# Nanobody design against a CENP-V/GFA domain protein

The target was a CENP-V/GFA domain-containing protein from Alphaproteobacteria, and the sequence used may cover just one domain of it. The binder was a nanobody (VHH) of 123 residues. All structures and binding effects here were computed, not measured, and could be mistaken.

Target sequence: MNRKYKGQCHCNTIRFDFFCDESVVLLECNCSICLPYRYLHLIVENEKFNLKCNANKLISYKFKTKVADHLFCMNCGIKSFYKPASHPNSVSINYYSIIKPPKIKKILLFDGKNWEQAVKDLEKSN

Starting nanobody: QVQLVETGGGLVQAGGSLRLSCVASGGNSRINSMGWFRQAPGKERDFVAGINLRGGSTYYQDSVKGRFTISRDNAKNTVYLQMNSLKPEDTAVYYCKASVTRIGPPEGYYNVWGRGTLVTVSS

The site was built mainly from strands and loops. It took in the target's N-terminus, F19, the stretch from E45 to N50, and N89, and the nanobody met it with both CDR and framework residues. Numbering runs sequentially along each chain and follows no antibody scheme. Each step mutated the best design so far, called the template, and all mutations were in the binder.

Step 1. Binding after S99Y/E107A was predicted to be far weaker. In CDR3, S99 had grazed target N46, and E107 had formed a salt bridge with target K62. The variant could not be placed reliably on the target. Tyrosine may have been too bulky and alanine could not keep the charge pair, but the two effects were not separable.

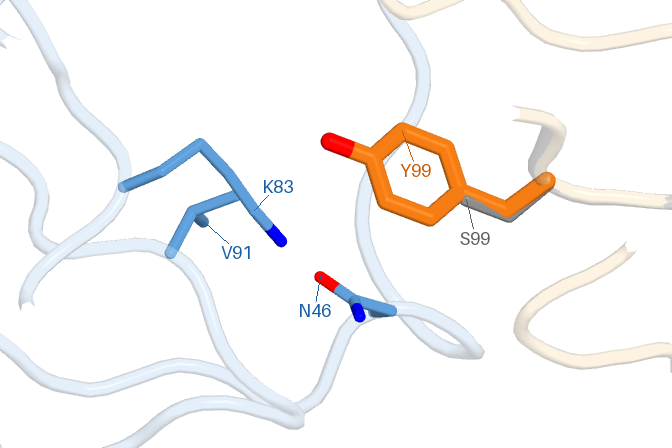
S99Y overlaid on the template's pose near target N46, K83 and V91, with the old side chain gray, the new one orange and target residues blue. Only one of the repeated predictions is pictured each time, with dashes for its possible hydrogen bonds; only those that persist from model to model count as bonds in the text.

Step 2. After Y109E, the model showed a loss in affinity relative to the template. The CDR3 tyrosine had only brushed target A55 and K83, yet the glutamate variant had no dependable binding mode. A charged group may have been a poor substitute for a largely nonpolar ring, even with a lysine nearby.

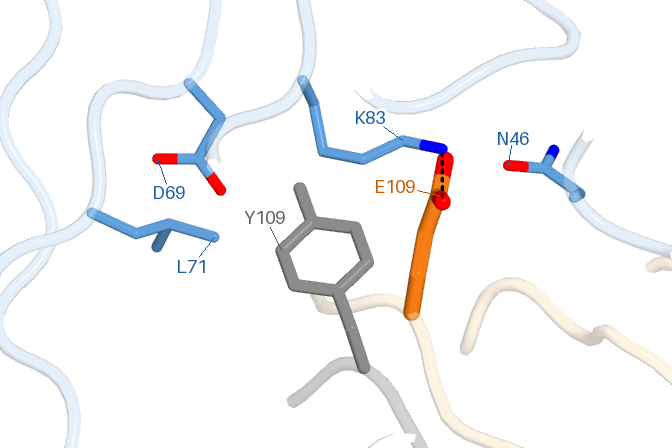
Y109E with target N46, D69, L71 and K83.

Step 3. Y109N modified the same position, and predicted affinity fell. The light contacts with target A55 and K83 again gave way to an uncertain pose. Since asparagine is neutral, charge alone could not explain both losses, and a shortage of hydrophobic surface seemed the likelier common cause.

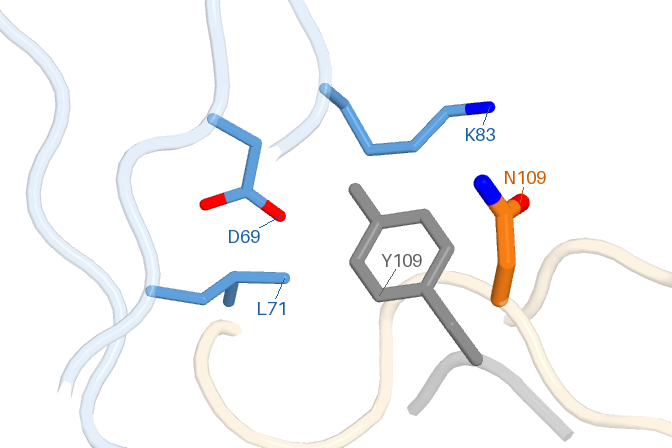
Y109N with target D69, L71 and K83.

Step 4. The computed outcome of G50A/Y59V for engagement of the target was a large loss. In CDR2, Y59 had lain against target E45, E47 and K48, while G50 had just reached E47. No trustworthy complex emerged. Valine probably could not cover those long side chains as a flat ring did, although the methyl added at position 50 may also have interfered.

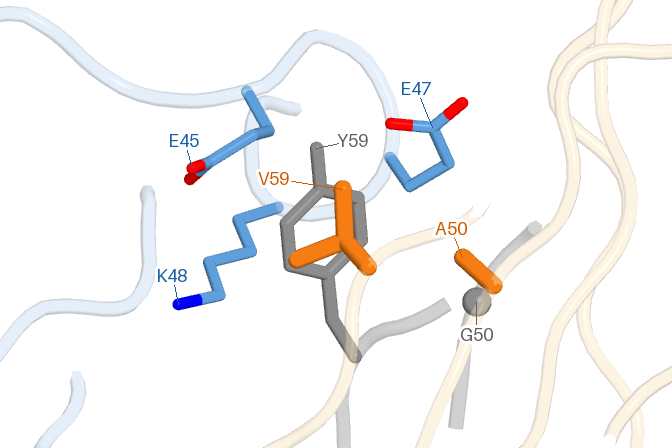
G50A/Y59V with target E45, E47 and K48.

Step 5. With K97H/S99T in place, the binder appeared in the model to underperform the template. K97 in CDR3 had hydrogen-bonded to target N50 and to the backbone of target N46 and F49, and S99 had sat at the edge of N46. The new pose was unresolved. Histidine, shorter and mostly uncharged, was unlikely to replace the lysine's amino group, though the threonine could have shared the blame.

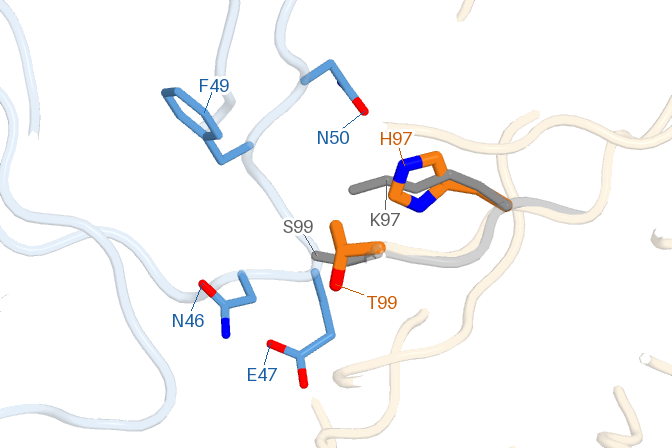
K97H/S99T superimposed on the template's pose, with target N46, E47, F49 and N50.

Step 6. Binding after Y59N/Y109N was predicted to be much weaker. The variant lacked both the ring that covered target E45, E47 and K48 and the one that skimmed A55 and K83, and its position on the target was uncertain. Y109N alone had cost less in step 3, which suggested that Y59 made a contribution of its own.

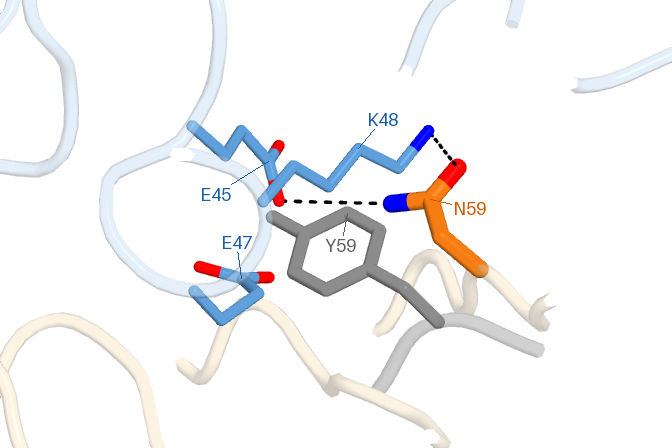
Y59N with target E45, E47 and K48.

Step 7. After E107Y, the binder showed a steep loss in predicted affinity relative to the template. The mutation removed the salt bridge to target K62, and no credible pose remained. The contacts could not tell whether the missing charge pair or a poor fit of the rigid ring was responsible.

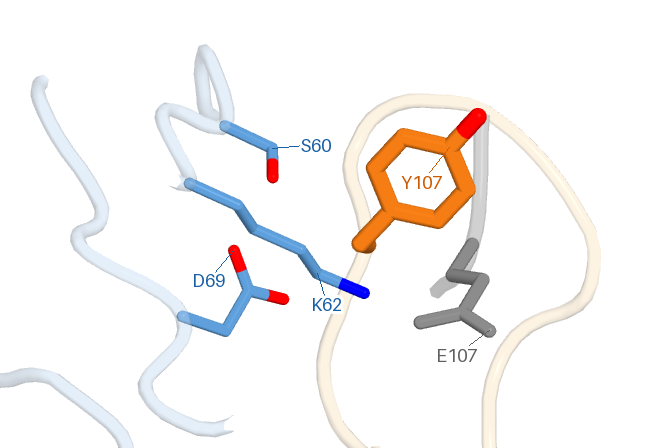
E107Y laid onto the template's pose, with target S60, K62 and D69.

Step 8. The binder was modified through N32D/N111Q, and its predicted affinity rose. In CDR3, N111 had hydrogen-bonded to target N50, whereas Q111 rested against target N50 and L51 and bonded to the L51 backbone. Glutamine's extra methylene plausibly let the amide reach the strand. In CDR1, position 32 went from a faint contact with target N46 to no stable one. Neither mutation was tested alone, and both entered the template.

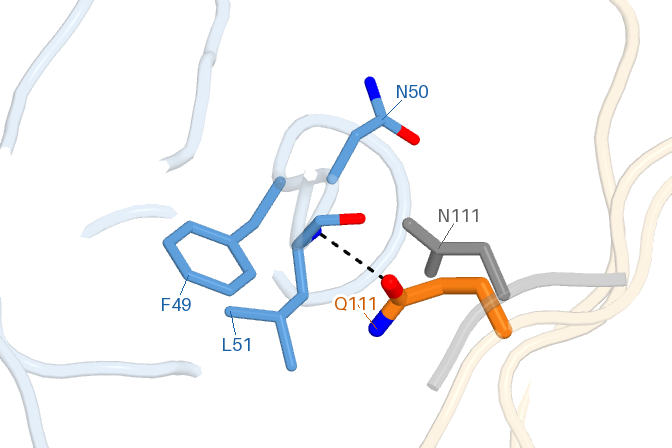
N111Q with target F49, N50 and L51.

Step 9. The modelled outcome of Y59W/K97Q was a heavy loss of engagement. This pair altered both the ring on target E45, E47 and K48 and the lysine that bonded to target F49 and N50, and the complex could not be modelled with confidence. Tryptophan may have been too wide, or glutamine too short and lacking the charge.

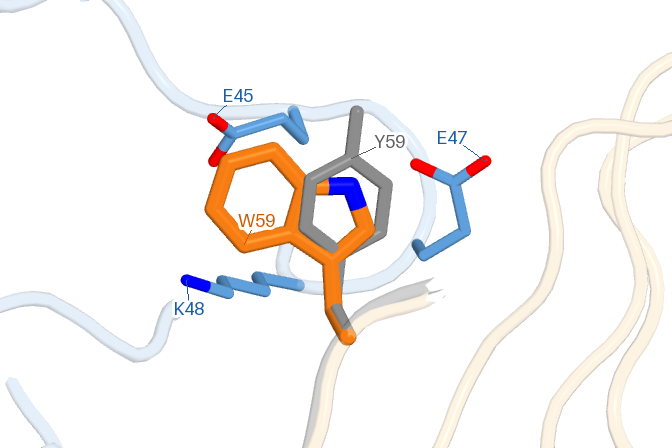
Y59W overlaid on the template's pose, with target E45, E47 and K48.

Step 10. With S33Q/R54F in place, the binder was predicted to fall far short of the template. S33 in CDR1 had sat snugly against target E47, and R54 in CDR2 had been in marginal contact with target N89. The variant found no settled pose. Glutamine may have crowded E47, and phenylalanine brought a hydrophobic ring to a polar edge.

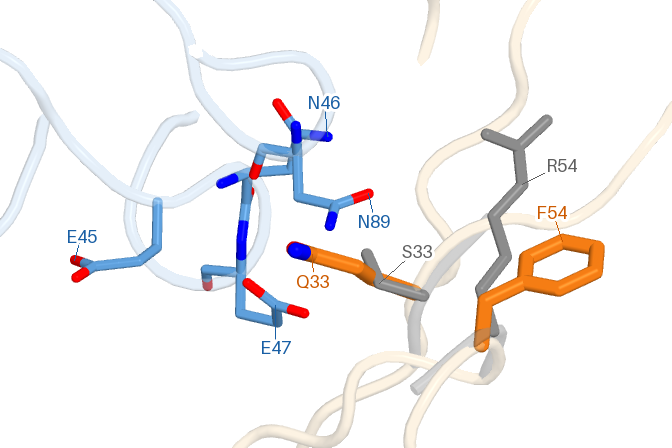
S33Q/R54F on the template's pose, with target E45, N46, E47 and N89.

Step 11. Binding after S33K/R54S was computed to be far weaker. The same contacts, with target E47 and N89, were at stake, and the docking was again unreliable. A lysine beside a glutamate might have been expected to help, but there may have been no room for it. An effect of R54S could not be excluded.

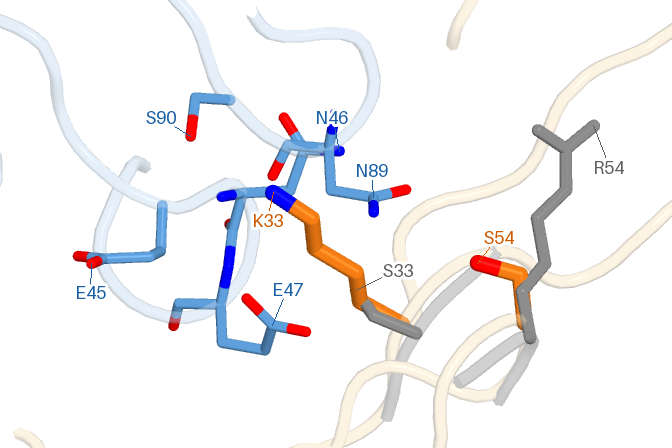
S33K/R54S superimposed on the template's pose, with target E45, N46, E47, N89 and S90.

Step 12. After S33W/I51M, the model showed a large loss in affinity relative to the template. S33 had pressed on target E47, which I51 in CDR2 had only grazed, and the variant's placement was unclear. Neutral, charged and aromatic replacements for S33 had now all accompanied large losses. That pointed to size as the problem, though each had come with another mutation.

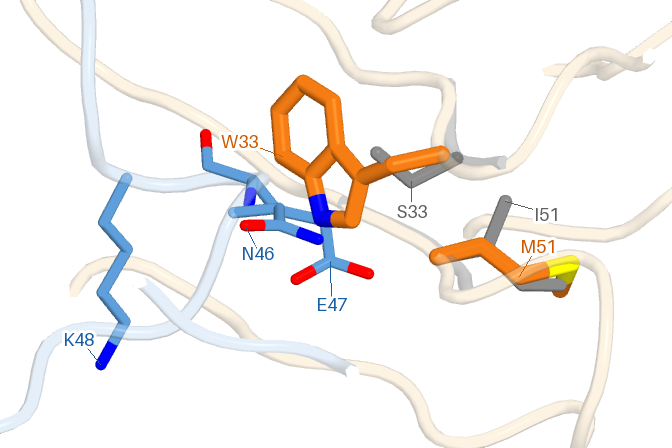
S33W/I51M laid onto the template's pose, with target N46, E47 and K48.

Step 13. G50P/S99L was introduced, and predicted affinity fell sharply. G50 and S99 had made only slight contact with target E47 and N46, respectively, and no dependable pose was obtained without them. Proline could have distorted the binder's strand, and leucine could have overfilled the space near N46.

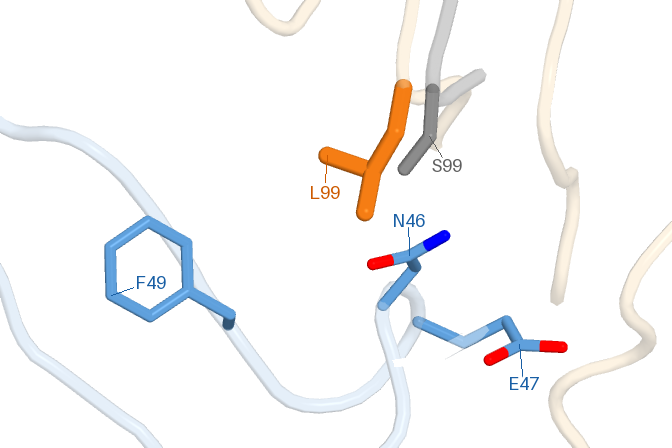
S99L with target N46, E47 and F49.

Step 14. The predicted outcome of S99V/Y109L was a large loss of engagement. S99 had skimmed target N46, and Y109 had lightly met target N46, A55 and K83. With no reliable structure, the contacts offered no explanation, although every variant that enlarged S99 had fared worse.

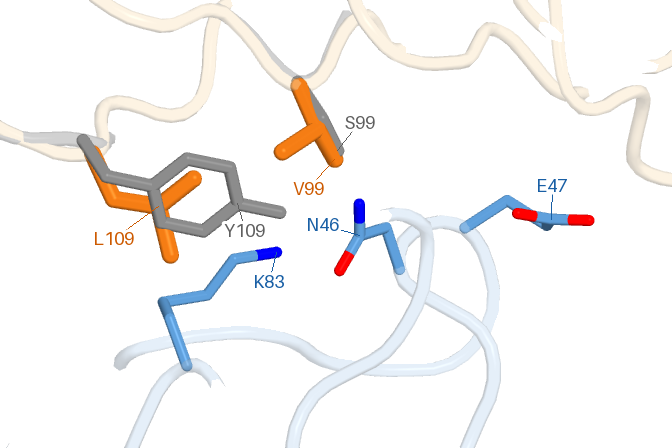
S99V/Y109L with target N46, E47 and K83.

Step 15. With E107R in place, the binder appeared in the model to roughly match the template. The salt bridge to target K62 was exchanged for one to target D69. This region offered partners for either charge, which may explain why a flexible arginine was tolerated where tyrosine was not. The template stayed unchanged.

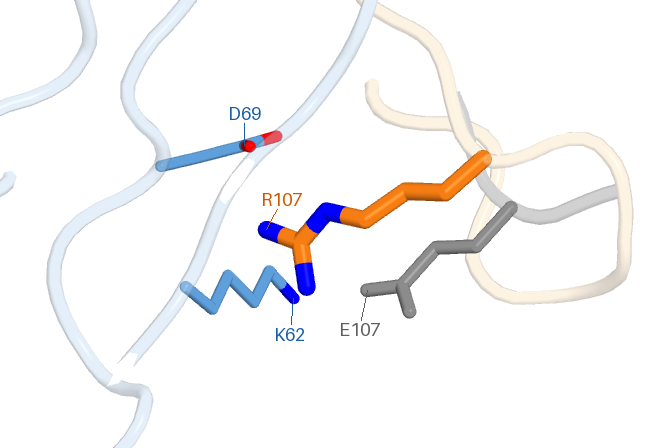
E107R with target K62 and D69.

Step 16. Binding after R54N/Y109L was predicted to be stronger. Where Y109 had made only glancing contacts, L109 nestled against target F49 and F81, an aromatic patch suited to a compact hydrophobic side chain. N54, like R54, stayed at the fringe of target N89. Elsewhere in CDR3, P105 gained contact with target S60, and P106 with target A55 and L71. Binder E107 lost its bridge to target K62, and binder W113 its packing against target N50. Both mutations were kept. The result cast suspicion on S99V in step 14, but a benefit from R54N could not be ruled out.

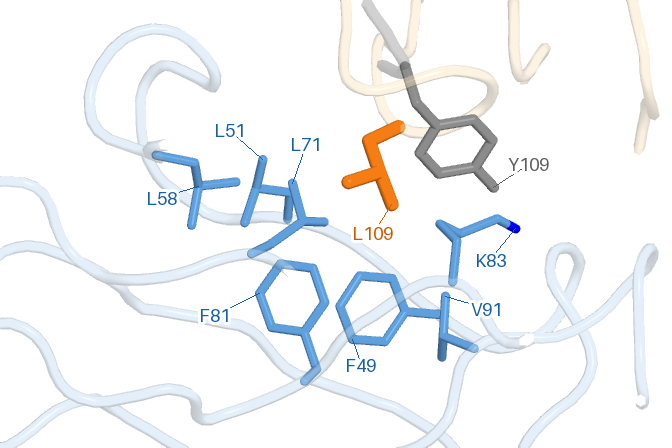
Y109L with target F49, L51, L58, L71, F81, K83 and V91.

Step 17. After V100A/E107R, the binder showed a predicted gain in affinity over the template. E107 had by now retained only faint contact with target D69 and K83. R107 hydrogen-bonded to the backbone of target V67 and P84 and lay along K83, despite their like charges. Position 100, also in CDR3, had no lasting target contact before or after. Binder Q111 added a bond to the target F49 backbone, while binder P106 left target A55. The contrast with step 15 may have reflected the altered CDR3 contacts, V100A or both. The pair was carried forward.

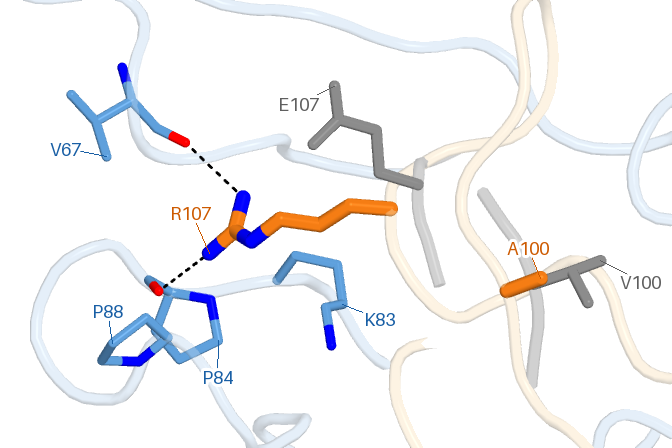
V100A/E107R with target V67, K83, P84 and P88.

Step 18. The binder was modified through P105Y, and its computed affinity rose. The CDR3 proline had hardly reached target A55, whereas the tyrosine packed against this helix residue, probably because a projecting ring could cover its small nonpolar side chain. Binder Q111 lost its packing against target N50 but kept its backbone bonds. The mutation was retained.

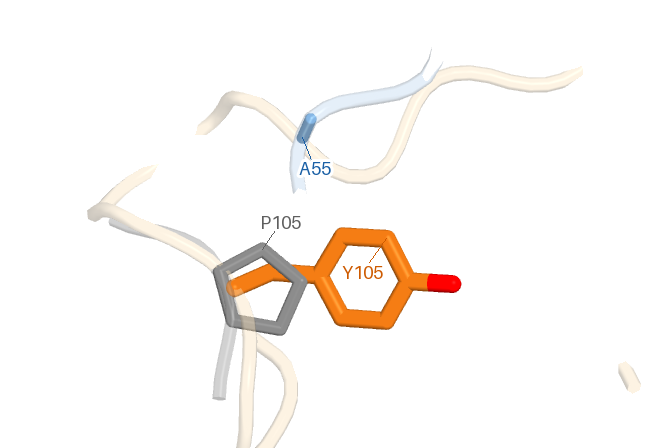
P105Y with target A55.

The best design overall came from step 18 and carried N32D/R54N/V100A/P105Y/E107R/Y109L/N111Q. It was predicted to bind far better than the starting nanobody, with a confidently modelled interface.

Final nanobody: QVQLVETGGGLVQAGGSLRLSCVASGGNSRIDSMGWFRQAPGKERDFVAGINLNGGSTYYQDSVKGRFTISRDNAKNTVYLQMNSLKPEDTAVYYCKASATRIGYPRGLYQVWGRGTLVTVSS

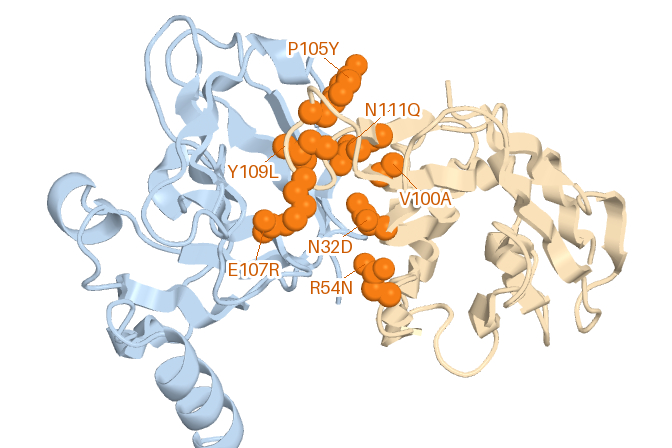
The whole final complex, with the target pale blue, the binder pale orange and side chains that differ from the start as orange spheres.

The predictions favored keeping the original contacts around target E45 to N50: a small serine at binder position 33, a tyrosine at 59 and a long, charged hydrogen-bond donor at 97. Binder N52 also bonded to target E47 and N89. In the framework, F37 and F47 covered target F19, E44 paired with target K4 and K6, and Q61 and D62 held the target's N-terminus, though these and N52 were never varied.

In CDR3, the predictions favored an aromatic ring at 105 over target A55, P106 against target L71, and a compact hydrophobic residue at 109 against target F49 and F81. They also favored long donors that reached the target's backbone, with arginine at 107 and glutamine at 111. Of these mutations, only P105Y gave a predicted gain on its own.

The predictions disfavored glutamate or asparagine at binder position 109 and tyrosine at 107. On the evidence of paired mutations, they also argued against replacing Y59 or K97 and against enlarging S33, G50 or S99.